# Substitutions in a minibinder against CHCHD7

A tyrosine in a loop of the target marked one edge of the binding site, next to a helical surface that mixed methionine and phenylalanine with polar and charged side chains. The target was coiled-coil-helix-coiled-coil-helix domain-containing protein 7 (CHCHD7) from Laurasiatheria, and the binder was a 78-residue minibinder. All structures and binding effects described here were model predictions, and experiments might show otherwise.

Target sequence: MPMVARRLRDPDINPCLSESDASTRCMDENNYDRERCSTYFLKYKNCRKFWNSIMVQRRQNGVTPSMPTAAERDEILGSMGKMPY

Starting binder sequence: SEEAEEEVRDMVEVVFDNLLQQPRSEVPRIMKKRLKGLVKANRGRFSEERLRSIFSELPQEFGFPADSVLDDVFRAAQ

In the starting design, the binder's first helix supplied most of the interface. Its Met11, Val14 and Val15 rested on target Met27, its Asp10 paired with target Lys45, and its Asn18 and Gln21 made hydrogen bonds around target Ser20. From the second helix, binder Leu38 lay against the loop tyrosine, target Tyr32. Each candidate was made from, and compared with, the best design up to that point, called the working design. All substitutions were in the binder.

## Arg34→His

Arg34→His left the minibinder a stronger predicted binder. The arginine, in the second helix, had only grazed target Thr24, Asp28 and Tyr32. Histidine packed against Thr24 and Tyr32 and hydrogen-bonded to the latter, suggesting that a compact polar ring suited this spot better than a long, flexible chain. Elsewhere, binder Asp10 gained a salt bridge to the target's own Arg34 but left target Phe41, and binder Val15 loosened its packing. This candidate became the working design.

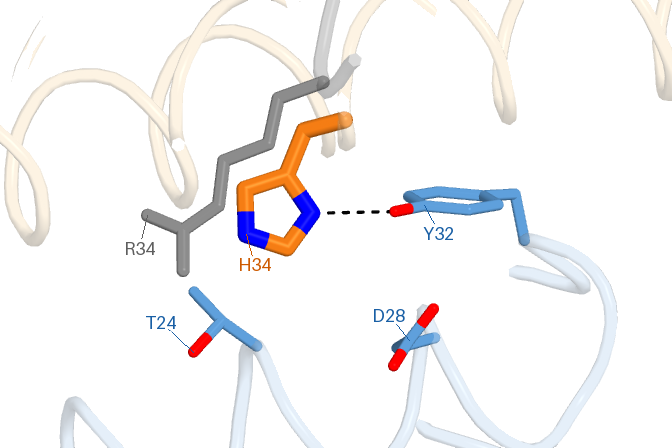
Arg34→His with target Thr24, Asp28 and Tyr32, showing the old side chain in gray, the new one in orange and target residues in blue. The close-ups each come from a single predicted structure, whose polar contacts are dashed; the description keeps to bonds found in a majority of the models.

## Asp10→Arg and Met11→Gln

Binding was modelled for Asp10→Arg with Met11→Gln, which together hurt it severely. In the first helix, Asp10 had paired with target Arg34, while Met11 had packed among target Met27, Tyr32, Arg34 and Phe41. No reliable bound structure emerged for the candidate. Placing a positive charge beside an arginine and a polar amide in a largely hydrophobic patch could each have been costly, but their effects could not be separated. Neither was kept.

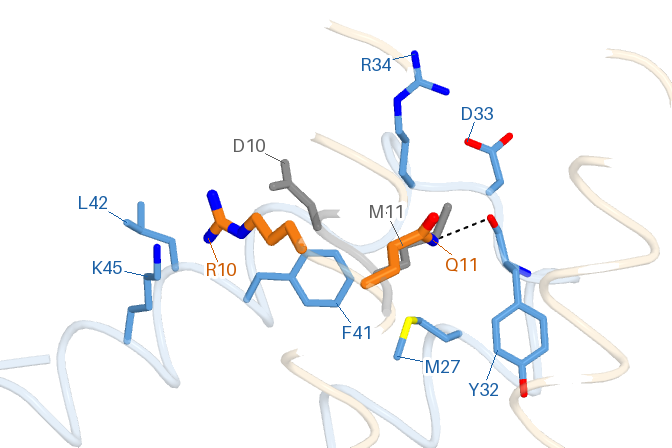
Asp10→Arg and Met11→Gln with target Met27, Tyr32, Arg34, Phe41 and Lys45.

## Asn18→Glu and Lys33→Glu

In the modelling, Asn18→Glu with Lys33→Glu appeared to compromise binding greatly. Asn18 had hydrogen-bonded to target Ser20 and Asp21 and packed on Thr24, whereas glutamate merely brushed Thr24. In the second helix, Lys33 had lightly touched target Asp28 and Tyr32, and its replacement kept only a faint contact with Tyr32. Both substitutions put negative charge near a target aspartate, so repulsion may have added to the loss of hydrogen bonds. New contacts from binder Leu20 and Gln21 did not compensate, and the pair was dropped.

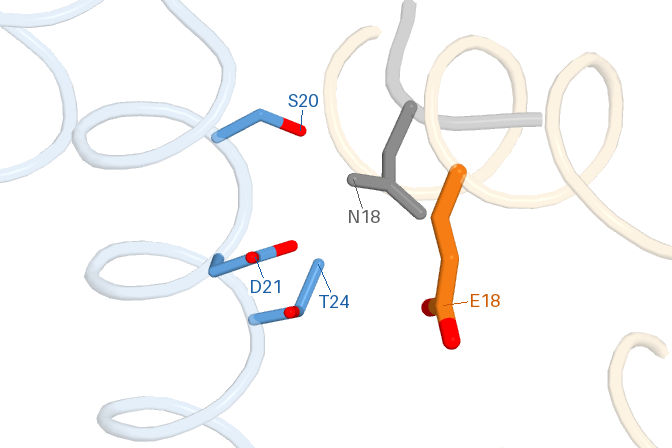
Asn18→Glu with target Ser20, Asp21 and Thr24.

## Leu20→Val and Pro23→Ala

Leu20→Val with Pro23→Ala, compared with the working design, produced much looser predicted binding. Leu20, late in the first helix, had lain just within reach of target Val4 and Arg7, and Pro23, in the following loop, had skimmed target Arg6 and Arg9. The candidate could not be placed on the target with confidence. Such faint contacts hardly explained this, although a β-branched valine in the helix or a more flexible loop might have altered the binder's shape. Both original residues stayed.

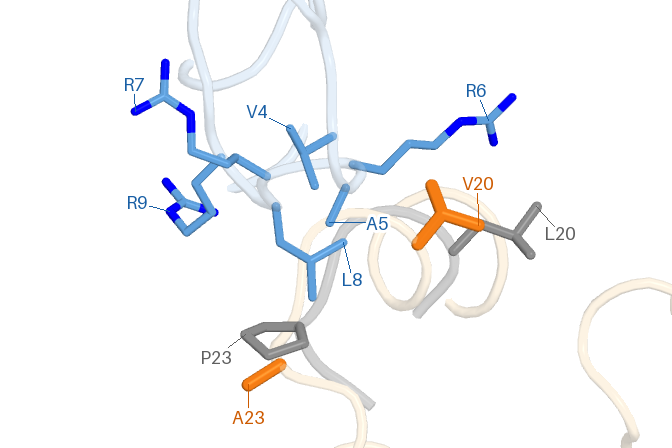
Leu20→Val and Pro23→Ala with target Val4, Arg6, Arg7 and Arg9.

## Val14→Pro

With the working design as the baseline, Val14→Pro kept predicted affinity about level. Valine had packed on target Met27 and Phe41, whereas proline met Ser20, Ser23 and Tyr44 in a shifted pose. Binder Glu6 and Glu7 formed salt bridges with target Lys45 and Arg34, respectively, while the Asp10 salt bridge and the hydrogen bond from Asn18 to target Ser20 disappeared. Proline usually disturbs a helix, but here gains and losses may have balanced. Val14 was retained.

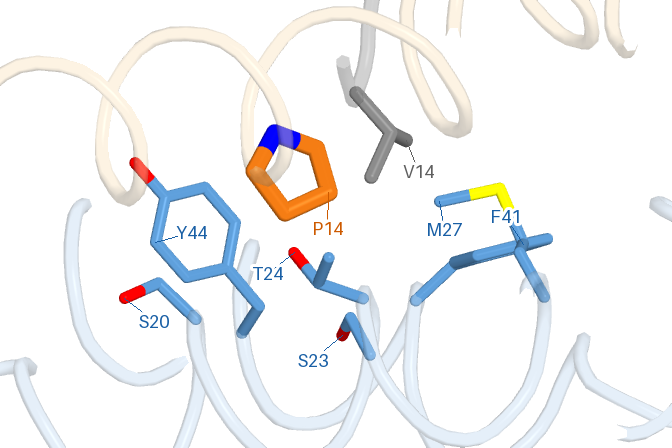
Val14→Pro with target Ser20, Ser23, Met27, Phe41 and Tyr44.

## Gln21→Phe and Leu38→Asn

Carrying Gln21→Phe and Leu38→Asn, the binder formed a far weaker predicted interaction than the working design did. Gln21 had packed on target Leu17 and hydrogen-bonded to Ser20 and Tyr44, while Leu38 had rested on target Tyr32. The candidate yielded no trustworthy pose. A phenyl ring could not have supplied the glutamine's hydrogen bonds, and asparagine offered little nonpolar surface to the tyrosine, so either change might have contributed. The pair was set aside.

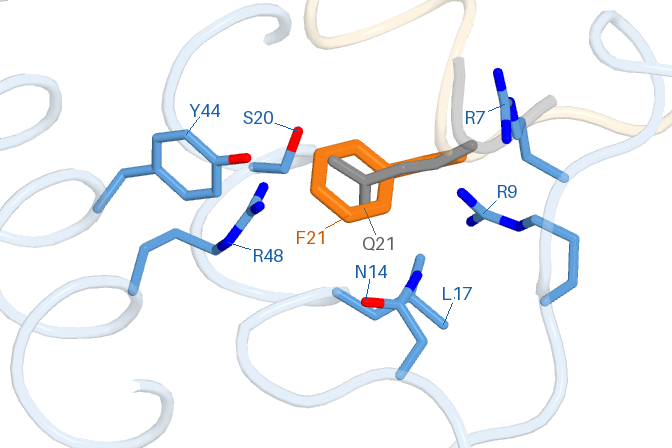
Gln21→Phe, laid onto the earlier pose, with target Leu17, Ser20 and Tyr44.

## Leu38→Asn

Leu38→Asn alone left the minibinder a much weaker predicted binder, again without a dependable pose. This substitution was thus sufficient for a loss like that of the preceding pair, leaving the effect of Phe21 unknown. Leucine's only target partner had been Tyr32, and the result suggested that a well-fitted hydrophobic side chain against that ring mattered considerably. Leu38 was kept.

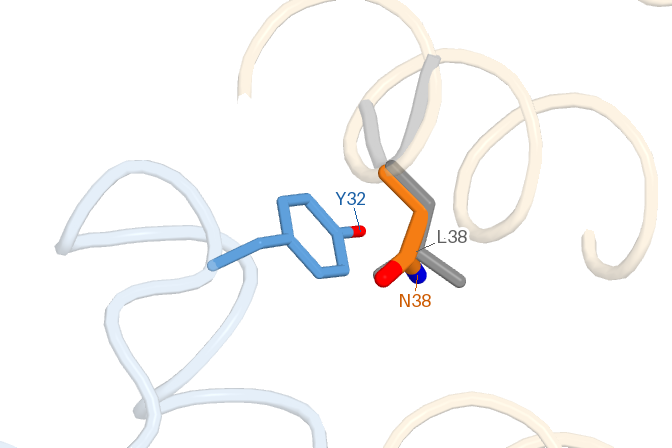
Leu38→Asn, laid onto the earlier pose, with target Tyr32.

## Arg24→Tyr

Binding was modelled for Arg24→Tyr, which hurt it. Arg24, at the start of the second helix, had packed against Arg6 in the target's N-terminal segment, and the stiffer, uncharged tyrosine scarcely reached that residue. Whether this small peripheral change accounted for the decline was unclear. The substitution was not adopted.

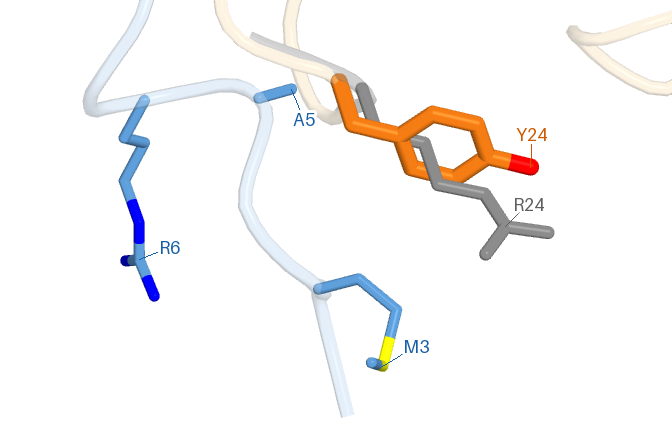
Arg24→Tyr with target Met3, Ala5 and Arg6.

## Ala41→Leu and Glu61→Met

In the modelling, Ala41→Leu with Glu61→Met appeared to compromise binding heavily. Ala41, in the second helix, had only brushed target Asn31 and Tyr32, whereas leucine packed on Tyr32 and Arg34. In the third helix, methionine lost the contact that Glu61 had made with target Val4.

The pose shifted, bringing binder Arg45 close to the like-charged target Arg34. Binder Glu7 and Asp10 lost their contacts with that arginine, and binder Met11 left target Met27. The larger leucine may have pushed the first helix out of place, although it was not tested alone. Neither substitution was carried forward.

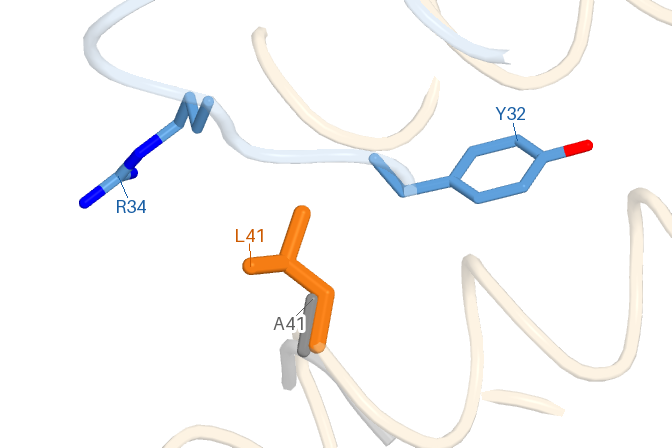
Ala41→Leu with target Tyr32 and Arg34, the old binder being laid onto the new pose.

## Glu7→Asp and Val15→Ile

Glu7→Asp with Val15→Ile, compared with the working design, produced roughly equivalent predicted binding. Aspartate kept the negative charge and packed on target Arg34 as glutamate had. Isoleucine turned the valine's glancing contact with target Thr24 and Met27 into packing on Met27. These conservative changes in the first helix seemed to be tolerated together but brought no net benefit, and the working design was unchanged.

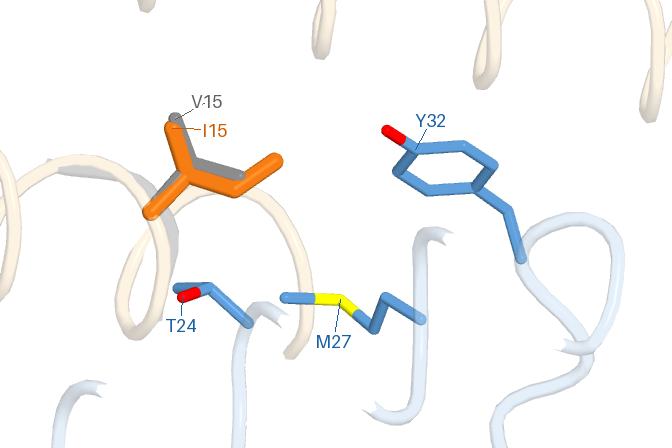
Val15→Ile with target Thr24, Met27 and Tyr32.

## Met11→Asp

With the working design as the baseline, Met11→Asp sharply lowered predicted affinity. The flexible, nonpolar methionine had fitted among target Met27, Tyr32, Arg34 and Phe41, and no convincing complex was obtained with aspartate. A short carboxylate would probably have underfilled that space and been costly to remove from water. The earlier candidate containing Gln11 was consistent with a preference for a hydrophobic residue here. Met11 remained.

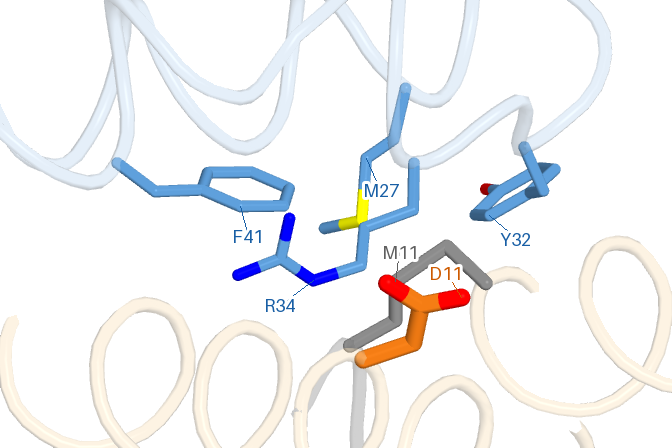
Met11→Asp, laid onto the earlier pose, with target Met27, Tyr32, Arg34 and Phe41.

## Gln21→Arg

Carrying Gln21→Arg, the binder formed a much weaker predicted interaction than the working design did. In a shifted pose, arginine packed on target Asn14 and Leu17 but lacked the glutamine's hydrogen bonds to Ser20 and Tyr44. It also approached the positively charged target Arg48. Lost hydrogen bonding and repulsion were both plausible causes, and the neutral glutamine was retained.

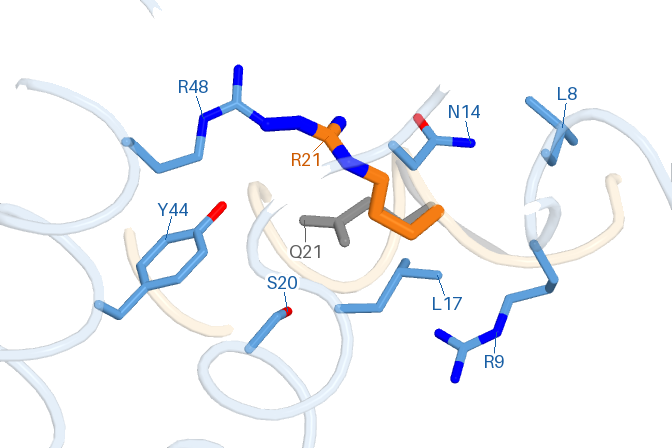
Gln21→Arg with target Asn14, Leu17, Ser20, Tyr44 and Arg48.

## Val27→Asn

Val27→Asn left the minibinder a weaker predicted binder. Neither residue at this position in the second helix made a persistent contact with the target, so the interface offered no explanation. Replacing a hydrophobic side chain with a polar one might have unsettled the binder's own packing. The candidate was discarded.

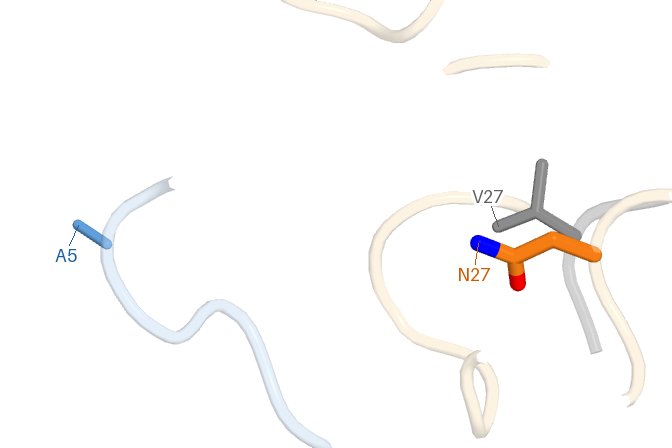
Val27→Asn with target Ala5.

## Arg24→Lys

Binding was modelled for Arg24→Lys, which hurt it. Lysine preserved the positive charge but made no lasting target contact, whereas arginine had packed on target Arg6. Charge alone therefore did not seem to be what the arginine contributed, although the reason for the decline remained uncertain. Lysine was not adopted.

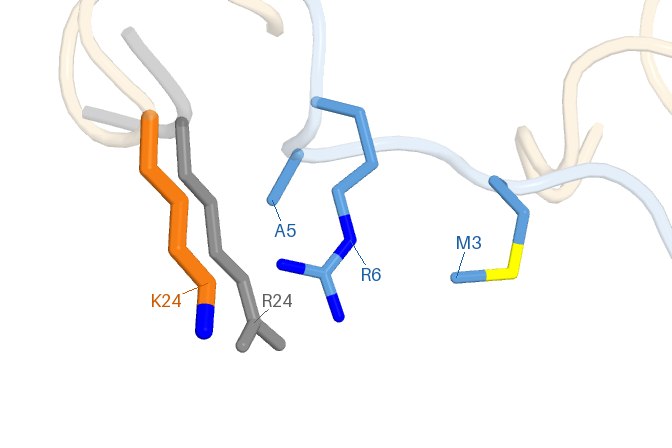
Arg24→Lys with target Met3, Ala5 and Arg6.

## Glu7→Tyr

In the modelling, Glu7→Tyr appeared to compromise binding. Glutamate had simply packed on target Arg34. Tyrosine kept that contact, reached Phe41 and hydrogen-bonded to the target backbone at Asp33 and Arg34. However, binder Asp10 and Met11 both lost their contacts with target Arg34, and binder Asn18 lost its bond to target Ser20. The bulky ring may have disrupted more than it added, even with new contacts from binder Val14, Asp17 and Gln21. Glu7 stayed.

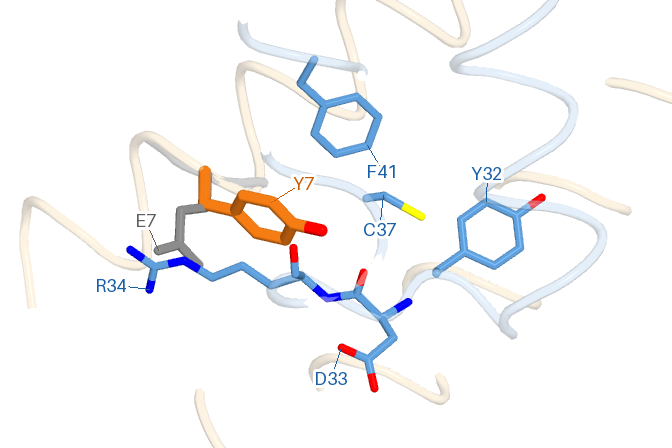
Glu7→Tyr with target Asp33, Arg34 and Phe41, the old binder being laid onto the new pose.

## Asn18→Arg

Asn18→Arg, compared with the working design, produced far looser predicted binding. Arginine still packed on target Thr24, but it gave up the hydrogen bonds to Ser20 and Asp21 and came near the like-charged target Arg9. The salt bridge to target Arg34 also passed from binder Asp10 to Glu7. Since the candidate containing Glu18 had lost the same hydrogen bonds, the position seemed to favor a short, neutral amide over a longer chain of either charge. Asn18 was kept.

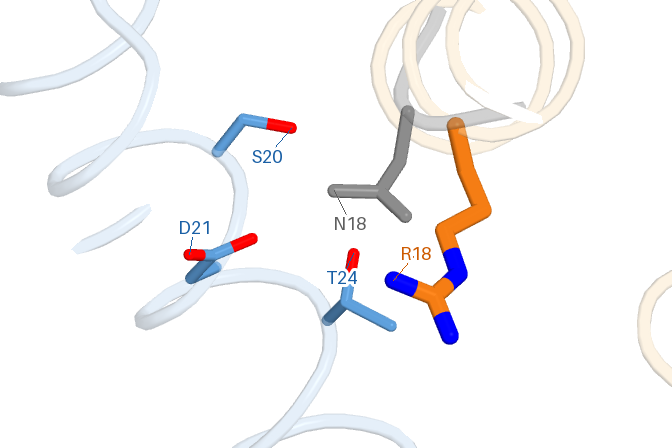
Asn18→Arg with target Ser20, Asp21 and Thr24.

## Asp10→Glu and Arg24→Glu

With the working design as the baseline, Asp10→Glu with Arg24→Glu raised predicted affinity. Aspartate had paired only with target Arg34, whereas Glu10, longer by a methylene group, bridged Arg34 and Lys45 and packed on Phe41. Glu24 only grazed target Arg6, showing that the arginine's packing there was dispensable in this combination.

The extra reach at position 10 offered a plausible explanation, but negative charge at position 24 might also have suited the target's arginine-rich N-terminal segment. Neither substitution was tested alone, and both entered the working design.

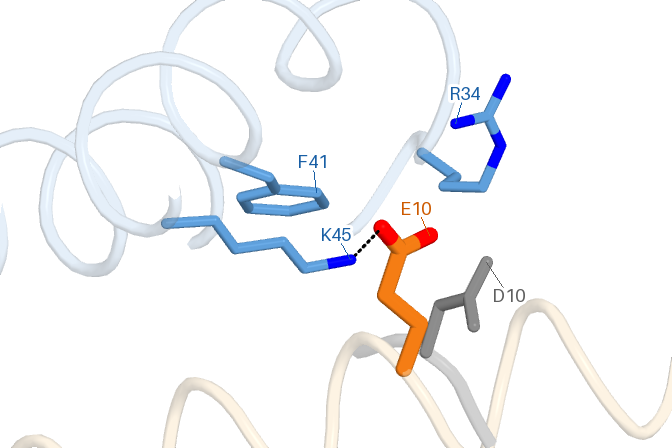
Asp10→Glu with target Arg34, Phe41 and Lys45.

## Leu38→Ile

Carrying Leu38→Ile, the binder formed a weaker predicted interaction than the updated working design did. Isoleucine packed on target Tyr32 as leucine had, but binder His34 lost its packing on target Thr24, and binder Gln21 lost a hydrogen bond to target Asn14. Branching closer to the backbone may have changed how the second helix sat. The penalty was milder than with asparagine, suggesting that both hydrophobicity and shape mattered. Leu38 was retained.

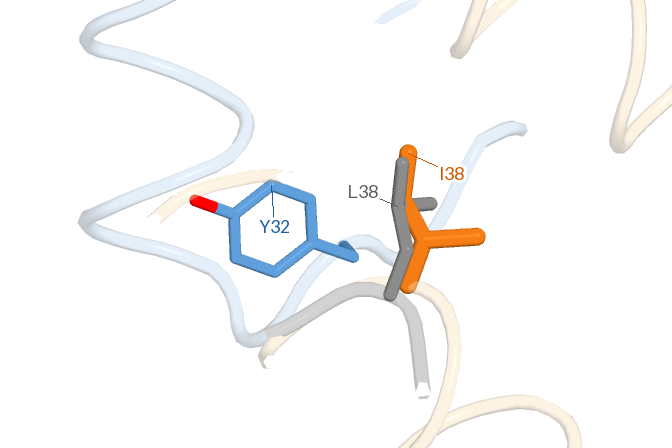
Leu38→Ile with target Tyr32.

## The resulting design

The best design carried Asp10→Glu, Arg24→Glu and Arg34→His. Its predicted binding was far better than that of the starting design, and its interface was modelled with confidence.

Final binder sequence: SEEAEEEVREMVEVVFDNLLQQPESEVPRIMKKHLKGLVKANRGRFSEERLRSIFSELPQEFGFPADSVLDDVFRAAQ

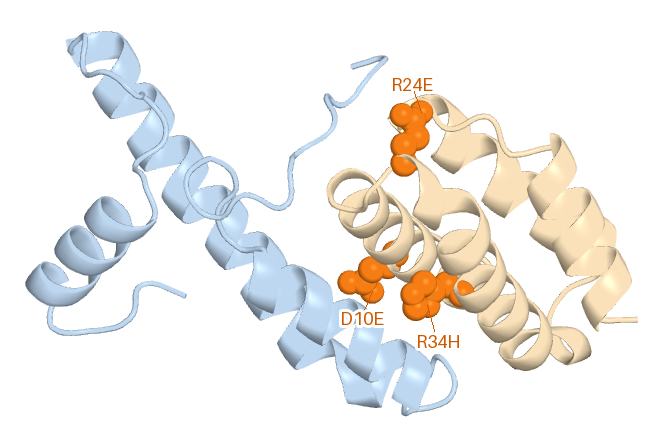
The whole final complex, with the target in pale blue, the binder in pale orange and side chains that differ from the start as orange spheres.

## Preferences of the target

The predictions favored a hydrophobic center, with binder Met11 among target Met27, Tyr32, Arg34 and Phe41, and binder Leu38 against Tyr32. Beside these, they favored a compact, hydrogen-bonding histidine at binder position 34 and an acidic residue at position 10 long enough to reach target Arg34 and Lys45, although the latter was only tested alongside Glu24. Neutral amides suited binder positions 18 and 21, where they hydrogen-bonded around target Ser20, Asp21 and Tyr44. Binder Asp17, Leu20, Gln22 and Phe62 engaged the target's N-terminal segment, and binder Lys33 paired with target Asp28, but their individual contributions were not established.

Binder position 14 tolerated proline, and positions 7 and 15 accepted conservative changes together. The predictions disfavored polar residues at positions 11, 27 and 38, β-branching at 38, arginine at 18 or 21, tyrosine at 7, and tyrosine or lysine at 24. Added contacts tended not to help when they came at the expense of the central packing or the hydrogen bonds beside it.